# Designing a minibinder against a DUF5063 protein

The target was a DUF5063 domain-containing protein from Bacteroidales.

Target sequence: MTEISNNSILFIGLANEYCQTLESCANYEKNEFVDKLLKLLPRIYIAISDFNETEIDDSVIIDSYLDEIYYDSVRRKLETLIGEDDTILEVFESDMKFSDTPIAVSISEYLADIFQYLYDFLHAAKDATSDQINECMSFCKDNFKVVWGQTLCNVLRALHHIKYEYN

Starting binder sequence: DAEEELEEAIEEAAETMSPEQFDELISTFDRFMEILGDNADPEVLLQYFAYLAEMYADDDDERRRRRR

Predicted complex (target, then binder):
Amino acid sequence: MTEISNNSILFIGLANEYCQTLESCANYEKNEFVDKLLKLLPRIYIAISDFNETEIDDSVIIDSYLDEIYYDSVRRKLETLIGEDDTILEVFESDMKFSDTPIAVSISEYLADIFQYLYDFLHAAKDATSDQINECMSFCKDNFKVVWGQTLCNVLRALHHIKYEYN
Amino acid sequence: DAEEELEEAIEEAAETMSPEQFDELISTFDRFMEILGDNADPEVLLQYFAYLAEMYADDDDERRRRRR
Repeated sequence: MTEISNNSILFIGLANEYCQTLESCANYEKNEFVDKLLKLLPRIYIAISDFNETEIDDSVIIDSYLDEIYYDSVRRKLETLIGEDDTILEVFESDMKFSDTPIAVSISEYLADIFQYLYDFLHAAKDATSDQINECMSFCKDNFKVVWGQTLCNVLRALHHIKYEYN
Repeated sequence: DAEEELEEAIEEAAETMSPEQFDELISTFDRFMEILGDNADPEVLLQYFAYLAEMYADDDDERRRRRR
């Protein structure tokens, strides 16, 4: 029958769960949602990290499937759920010699940005052959290394503070 | 065989989970099957369902509630 790599299967499943969770976030209580993502985000990080890259053909590009209206509808639901904790201040100290100014960032925007990468990946993987799925994985991992891997770490840190600030 | 194990896992989840959690688990699982299409084989589906069932179960929440 059809074969795809175990690493690709695992990542597809985690990406699917992430996208479903964010699209359904209005069904969660805030703490329930935070608890779920604190487990899910590290699994996503491990799964994409464990994917063994091959040299990519530069002609493989994931099309943009997520439109701005849908992106914004998900982002706004996340903002409502997270509430007052959504805006946080980040200060870069040792690595930013010339900046002491806090940067205001949005947890809901970070989550929605990751959602955009994974949403587009899942639509590209649908109807794809196993070889094409591996090419999509490689493209997604390139974006992980450059952009959304850092985004994931930033939001994970923020969610940890939300969960454990009462202790 | 994997198909029989999947049917048993679905039945067990239906009996042990709240209706709300089971509905969300099934919705997530159905979307996964839709994405995989022709790539979905019974062993892959069984592994994913077992993962979702573990993640959607209430056991971890009960232990965490008691520790606070």

All structures and binding effects described here were computed predictions, not laboratory measurements.

## The faces of helices 2 and 3

The first variant of the binder, Glu34→Pro + Tyr51→Phe + Asp60→Met + Arg68→Gln, was predicted to diminish binding sharply. No reliable binding arrangement emerged. In the starting design, which remained the parent sequence, Tyr51 lay against target Glu17 and Arg43 and hydrogen-bonded to Glu17. Phenylalanine lacks the necessary hydroxyl, and proline may also have distorted helix 2.

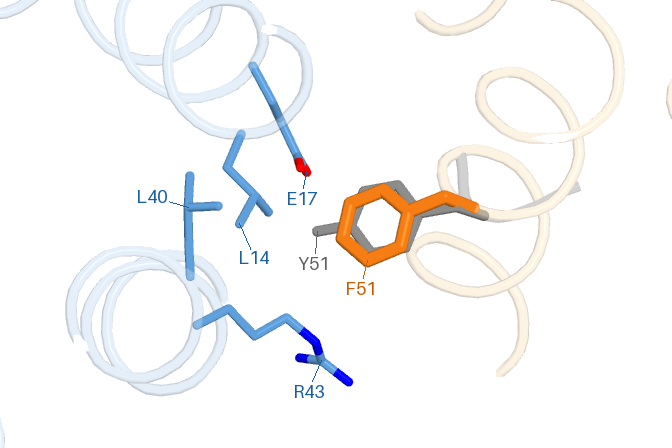
Tyr51→Phe laid onto the parent's pose near target Leu14, Glu17, Leu40 and Arg43, with the old side chain gray, the new one orange and target residues blue. The close-ups each come from a single predicted structure, whose polar contacts are dashed; the description keeps to bonds found in a majority of the models.

Thr28→Leu + Phe32→Tyr + Leu52→Lys + Met55→Thr was predicted to destabilize the complex greatly. Tyr32 kept phenylalanine's contacts with target Ile12 and Gly13 and added a backbone hydrogen bond to target Ile9, while Leu28 spread onto target Asn16 and Glu17. Lys52 paired with target Glu17 but approached the like-charged target Lys36. Binder Tyr48 and Tyr51 lost their hydrogen bonds to Asn16 and Glu17, suggesting that new contacts had displaced useful ones.

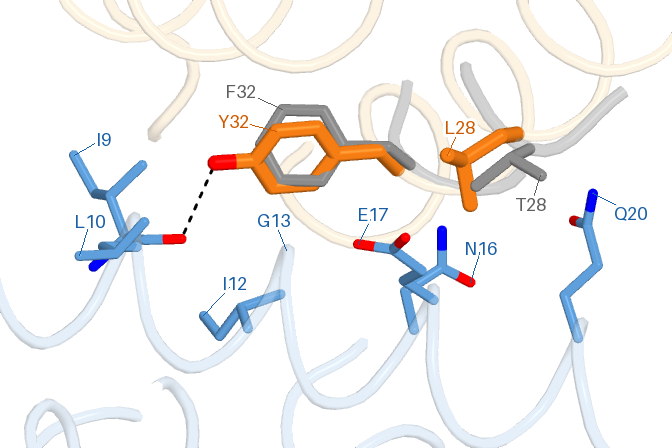
Phe32→Tyr and Thr28→Leu near target Ile9, Ile12, Gly13, Asn16, Glu17 and Gln20.

## The connecting loop and neighboring helices

Asn39→Leu + Tyr48→Met + Arg68→Glu was predicted to diminish binding. Asn39, in the binder's loop, had touched target Ile4 and hydrogen-bonded to the backbone of target Ala128; leucine met target Ile133 instead. Met48 still covered target Gly13 but lacked tyrosine's hydrogen bonds to Gly13 and Asn16. Either polar loss could have mattered, whereas position 68 had no lasting contact.

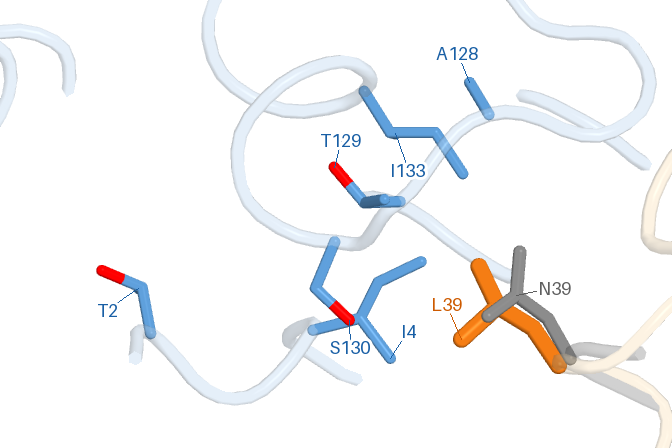
Asn39→Leu near target Ile4, Ala128, Ser130 and Ile133.

For Phe32→Arg + Tyr56→Thr, the prediction was a severe destabilization, with no dependable pose. Binder Tyr56 had only grazed the target, but Phe32 had rested on target Ile12 and Gly13. Glycine leaves a shallow surface suited to a flat ring, and burying a charge there was probably costly.

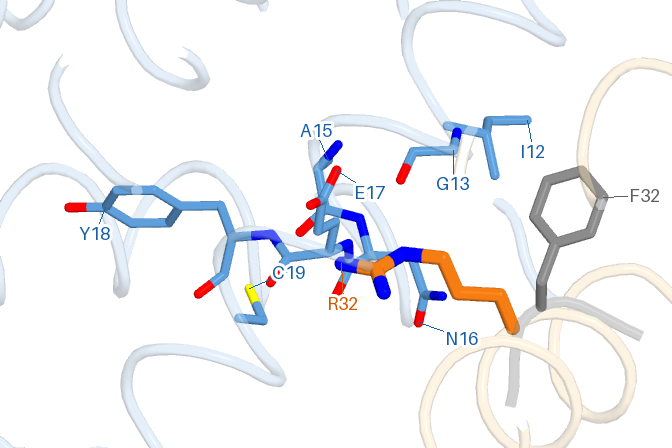
Phe32→Arg laid onto the parent's pose near target Ile12, Gly13 and Asn16.

Asn39→Leu + Tyr51→Phe + Met55→Lys was predicted to diminish binding markedly. Leu39 again lacked the bond to target Ala128, and Phe51 exchanged target Glu17 and Arg43 for Leu14. Lys55 formed a salt bridge with Glu17 but sat close to Arg43. With opposite charges side by side on the target, attraction to one may have brought repulsion from the other.

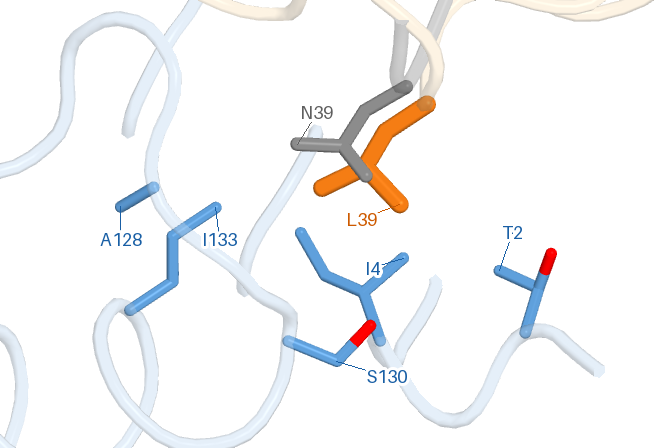
Asn39→Leu near target Ile4, Ala128, Ser130 and Ile133.

A large predicted loss of binding also followed Thr28→Tyr + Ile35→Leu. Leu35 touched target Asn16 and Leu122, as isoleucine had. The new tyrosine reached target Glu17 and hydrogen-bonded to target Thr21 and Lys36, while binder Tyr51 lost its packing against Glu17. Crowding was possible, but the contacts did not clearly explain so large a loss.

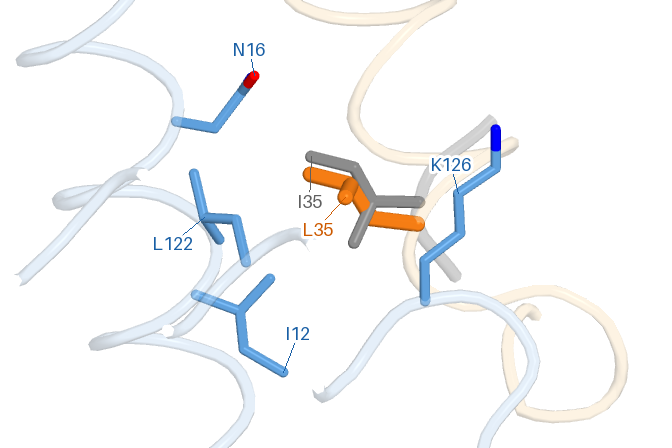
Ile35→Leu near target Ile12, Asn16, Leu122 and Lys126.

Ser27→Gln + Asn39→His was predicted to boost binding, and this variant became the parent sequence. Gln27 preserved the hydrogen bond to target Gln20, and His39 preserved both the Ile4 contact and the bond to the Ala128 backbone. Elsewhere, binder Glu34 gained a salt bridge with target Lys126, and binder Leu52 settled against target Glu17. The larger polar residues may have improved the fit, though neither was tested alone.

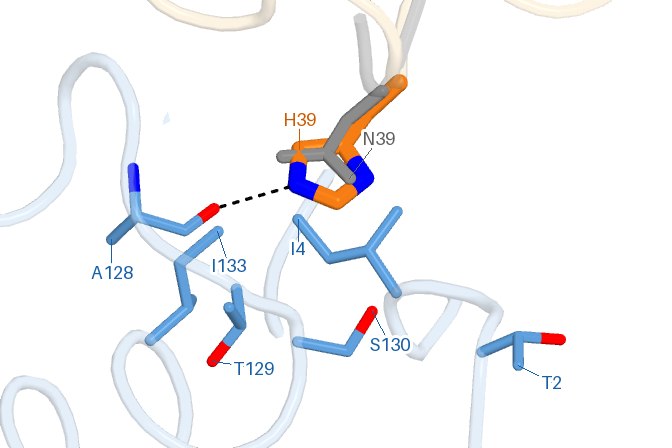
Asn39→His near target Ile4, Ala128, Ser130 and Ile133.

## Charged and nonpolar positions along the helices

Arg31→Glu + Phe32→Met + Glu34→Arg + His39→Glu was predicted to destabilize the complex severely, and its placement was uncertain. Binder Arg31 had paired with target Glu23, and binder Glu34 with target Lys126, so both reversals presumably turned attraction into repulsion. The ring at position 32 was also gone, and glutamate at 39 could not ordinarily donate a hydrogen bond to a backbone carbonyl.

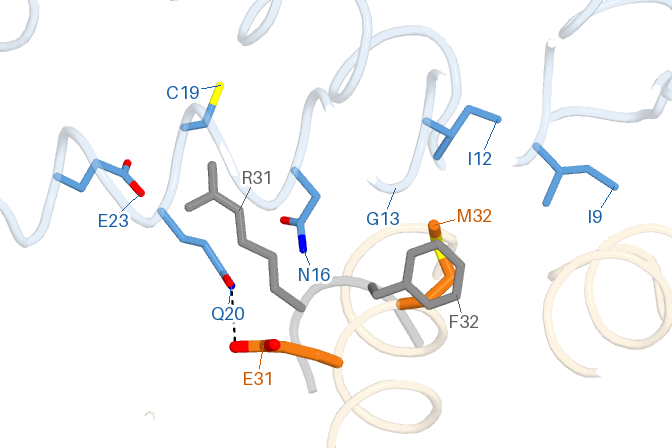
Arg31→Glu and Phe32→Met near target Ile12, Gly13, Asn16, Gln20 and Glu23.

With Thr28→Ile + Ile35→Val + Leu52→Ser + Tyr56→Phe, predicted binding diminished greatly. The shorter Val35 touched target Ile12 instead of Asn16 and Leu122. Ile28 extended to target Glu17, Ser52 hydrogen-bonded to that glutamate, and Phe56 lost tyrosine's bond to target Lys36. Hydrogen bonds from binder Gln27, Arg31 and Tyr48 to target Gln20 and Asn16 also vanished, suggesting a shifted fit.

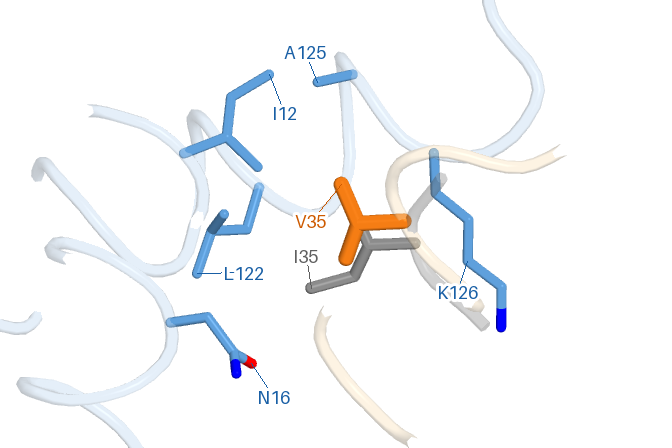
Ile35→Val near target Ile12, Asn16 and Leu122.

Glu34→Asp + Leu36→Met was predicted to leave binding essentially unchanged and was not carried forward. Asp34 kept the salt bridge to target Lys126, although with less packing, and Met36 took over leucine's contact with target Ile12. Preserving charge at one site and nonpolar character at the other apparently sufficed.

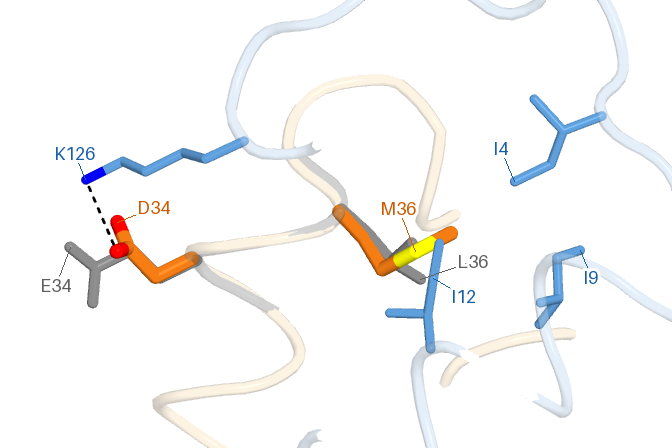
Leu36→Met and Glu34→Asp near target Ile4, Ile9, Ile12 and Lys126.

Glu34→Ser + Tyr51→Leu + Asp58→Glu + Asp59→Val was predicted to diminish binding strongly. Ser34 replaced the salt bridge to target Lys126 with hydrogen bonds. Leu51 retained target Arg43 but lost Leu14 and Glu17. Glu58 kept a salt bridge to target Lys39, and Val59 gained contacts with target Tyr28 and Glu32, apparently too little to offset the losses.

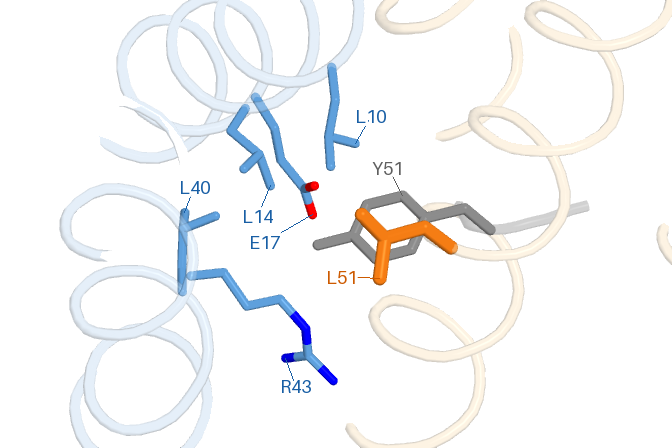
Tyr51→Leu near target Leu14, Glu17, Leu40 and Arg43.

The complex was predicted to be greatly destabilized by Glu24→Tyr + Arg31→Gln + Ile35→Trp + Tyr51→His. Tyr24 lost glutamate's hold on target Tyr28, and Gln31 gave up the salt bridge to target Glu23. His51 still hydrogen-bonded to target Glu17. Trp35 touched target Ile12, Leu122, Ala125 and Lys126, but binder Gln27 and Thr28 lost their contacts, as though the bulky ring had levered helix 2 away.

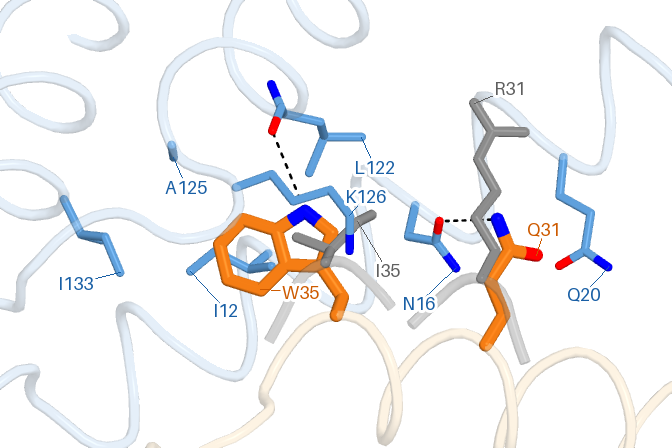
Ile35→Trp and Arg31→Gln near target Ile12, Asn16, Gln20, Leu122 and Lys126.

Glu24→Gln + Arg31→Gln + His39→Asp + Tyr51→Lys was predicted to diminish binding drastically, leaving no trustworthy pose. The variant removed the charge that paired with target Glu23, put an acid beside the target's Ala128 backbone, and brought a positive charge toward target Arg43. Any of these could have contributed.

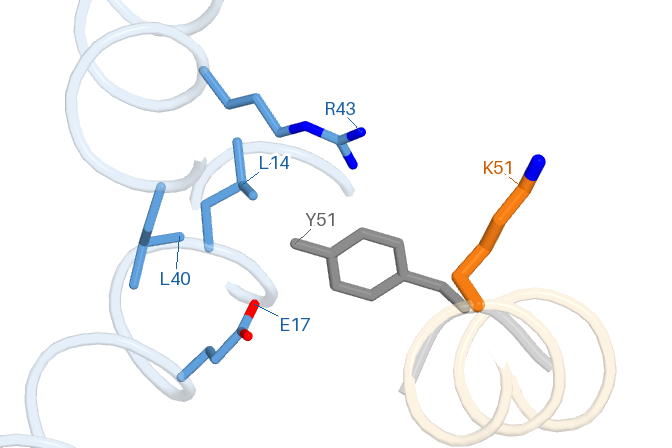
Tyr51→Lys laid onto the parent's pose near target Leu14, Glu17, Leu40 and Arg43.

Phe32→Trp + Leu52→Lys was predicted to destabilize the complex substantially. Trp32 kept target Ile12 and Gly13 and added packing and a backbone hydrogen bond at Ile9, but binder Tyr48 lost its bond to Gly13. Lys52 again lay near both target Glu17 and Lys36. Both variants with a larger ring at 32 also carried Lys52, so crowding and repulsion could not be separated.

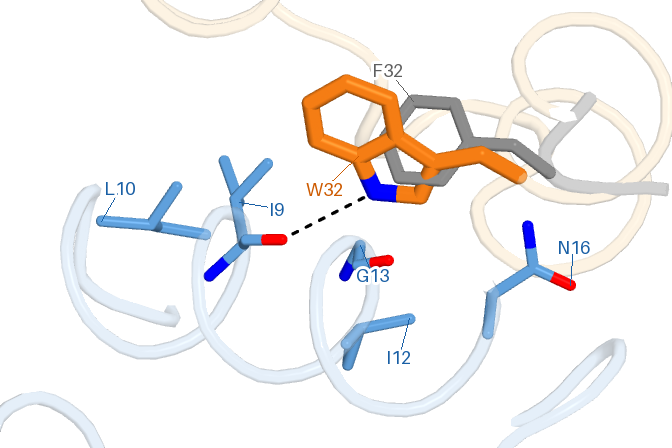
Phe32→Trp near target Ile9, Ile12, Gly13 and Asn16.

## The rim of the interface

Ser18→Gly + Ala50→Gln + Arg68→Gln made no appreciable difference to predicted binding, and the parent sequence was kept. None of these positions held a lasting target contact before or after. Target Lys36 merely changed partners, from binder Tyr56 to binder Asp59.

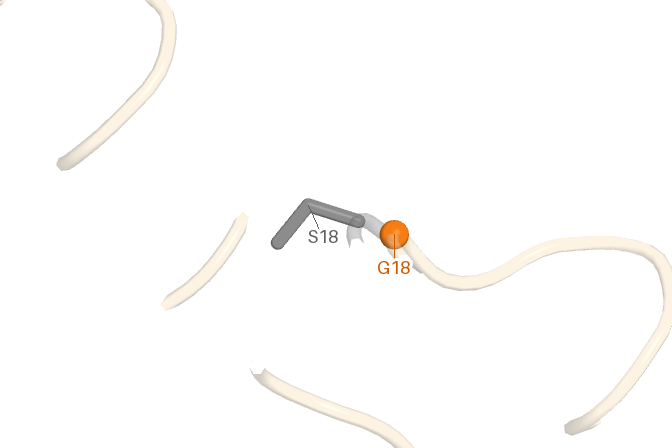
Ser18→Gly, with no target residue close enough to be drawn.

Glu20→Gln + Glu24→Leu + Asp59→Ile was predicted to stabilize the complex and became the new parent sequence. Binder Gln20 formed new hydrogen bonds to target Asn27. Leu24 traded glutamate's contacts with target Tyr28 for packing against Asn27, while Ile59 now rested on Tyr28. Removing acidic groups near target Glu29 and Glu32 may also have helped. The gain came despite losing the salt bridge from binder Glu34 to target Lys126.

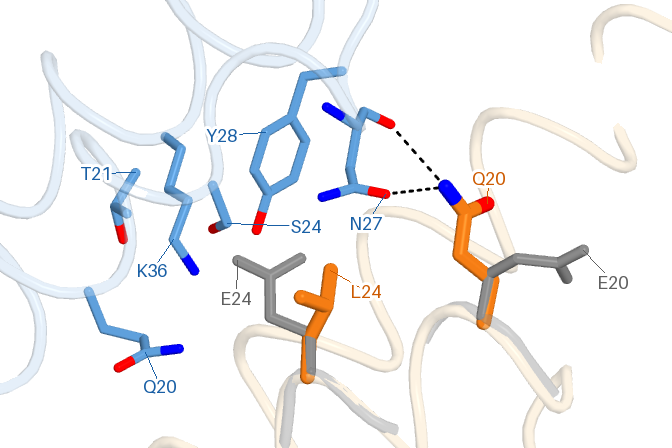
Glu24→Leu and Glu20→Gln near target Ser24, Asn27, Tyr28 and Lys36.

Gln21→Met + Asp30→Asn + Met33→Ala + Met55→Gln was predicted to boost binding and was adopted as the parent sequence. Positions 21, 30 and 33 had no lasting target contact, and Gln55 only brushed target Glu17, Lys36 and Arg43. Binder Tyr51 gained a hydrogen bond to Arg43 and Glu34 regained target Lys126, although binder Asp58 lost its salt bridge to target Lys39. The benefit was probably indirect.

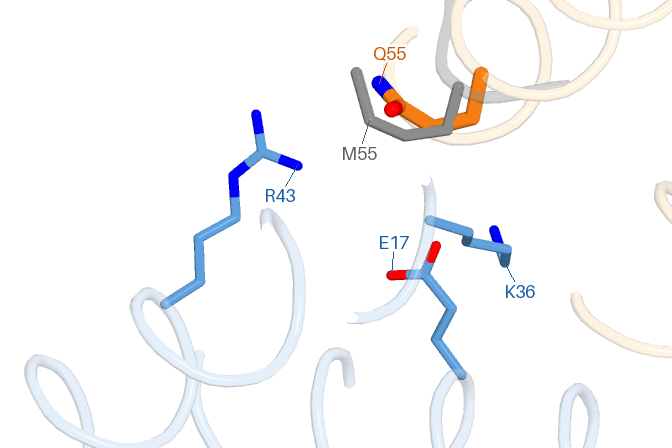
Met55→Gln near target Glu17, Lys36 and Arg43.

## The tyrosines of helix 3

Glu34→Lys + Tyr48→Phe + Tyr51→Trp was predicted to diminish binding severely, with no credible docked structure, and was discarded. Lys34 would have faced target Lys126. Phe48 lacked the hydroxyl for bonding to target Gly13 and Asn16, and Trp51 was unlikely to reproduce tyrosine's bonds to both target Glu17 and Arg43.

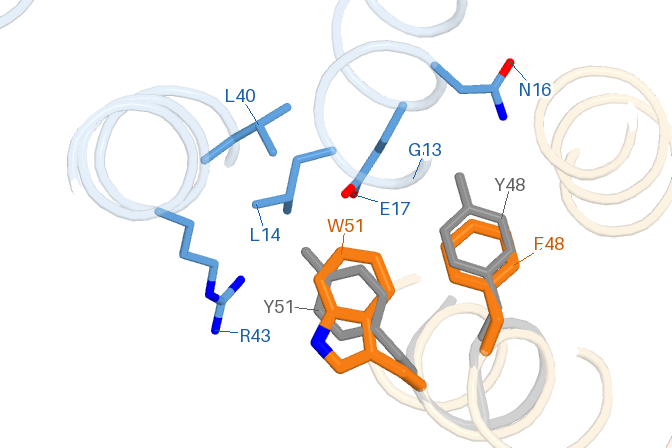
Tyr51→Trp and Tyr48→Phe laid onto the parent's pose near target Gly13, Asn16, Glu17 and Arg43.

## The interface as a whole

The best design combined Glu20→Gln + Gln21→Met + Glu24→Leu + Ser27→Gln + Asp30→Asn + Met33→Ala + Asn39→His + Met55→Gln + Asp59→Ile. It was predicted to bind far better than the starting design, with a confidently modelled interface.

Final binder sequence: DAEEELEEAIEEAAETMSPQMFDLLIQTFNRFAEILGDHADPEVLLQYFAYLAEQYADIDDERRRRRR

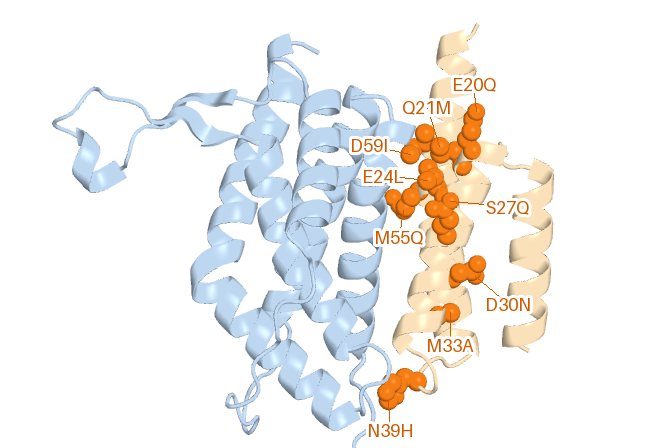
The final complex, with the target pale blue, the binder pale orange and side chains that differ from the start as orange spheres.

Because replacements always came in groups, the preferences at single positions remained inferences. The predictions favored a closely fitted nonpolar center: binder Phe32 over target Ile12 and Gly13, Ile35 against Asn16 and Leu122, leucine or methionine at 36 against Ile12, and Val44 against Ile9.

Around it, they favored specific polar partners. Binder Tyr48 bonded to target Gly13 and Asn16, and Tyr51 bridged target Glu17 and Arg43. Binder Gln27, the small Thr28 and Arg31 engaged target Asn16, Gln20 and Glu23. An acid at 34 suited target Lys126, and histidine or asparagine at 39 suited the target's Ala128 backbone. At the rim, binder Leu24, Tyr56 and Ile59 gathered around target Tyr28, while Arg63 and Arg66 met the acidic target patch of Glu29 and Glu32.

The predictions disfavored variants that replaced Phe32, Ile35, Tyr48 or Tyr51, enlarged Thr28, removed the charges at 31 or 34, put leucine or an acid at 39, or placed lysine near target Lys36 or Arg43. Added contacts seldom paid when the central hydrogen bonds were lost.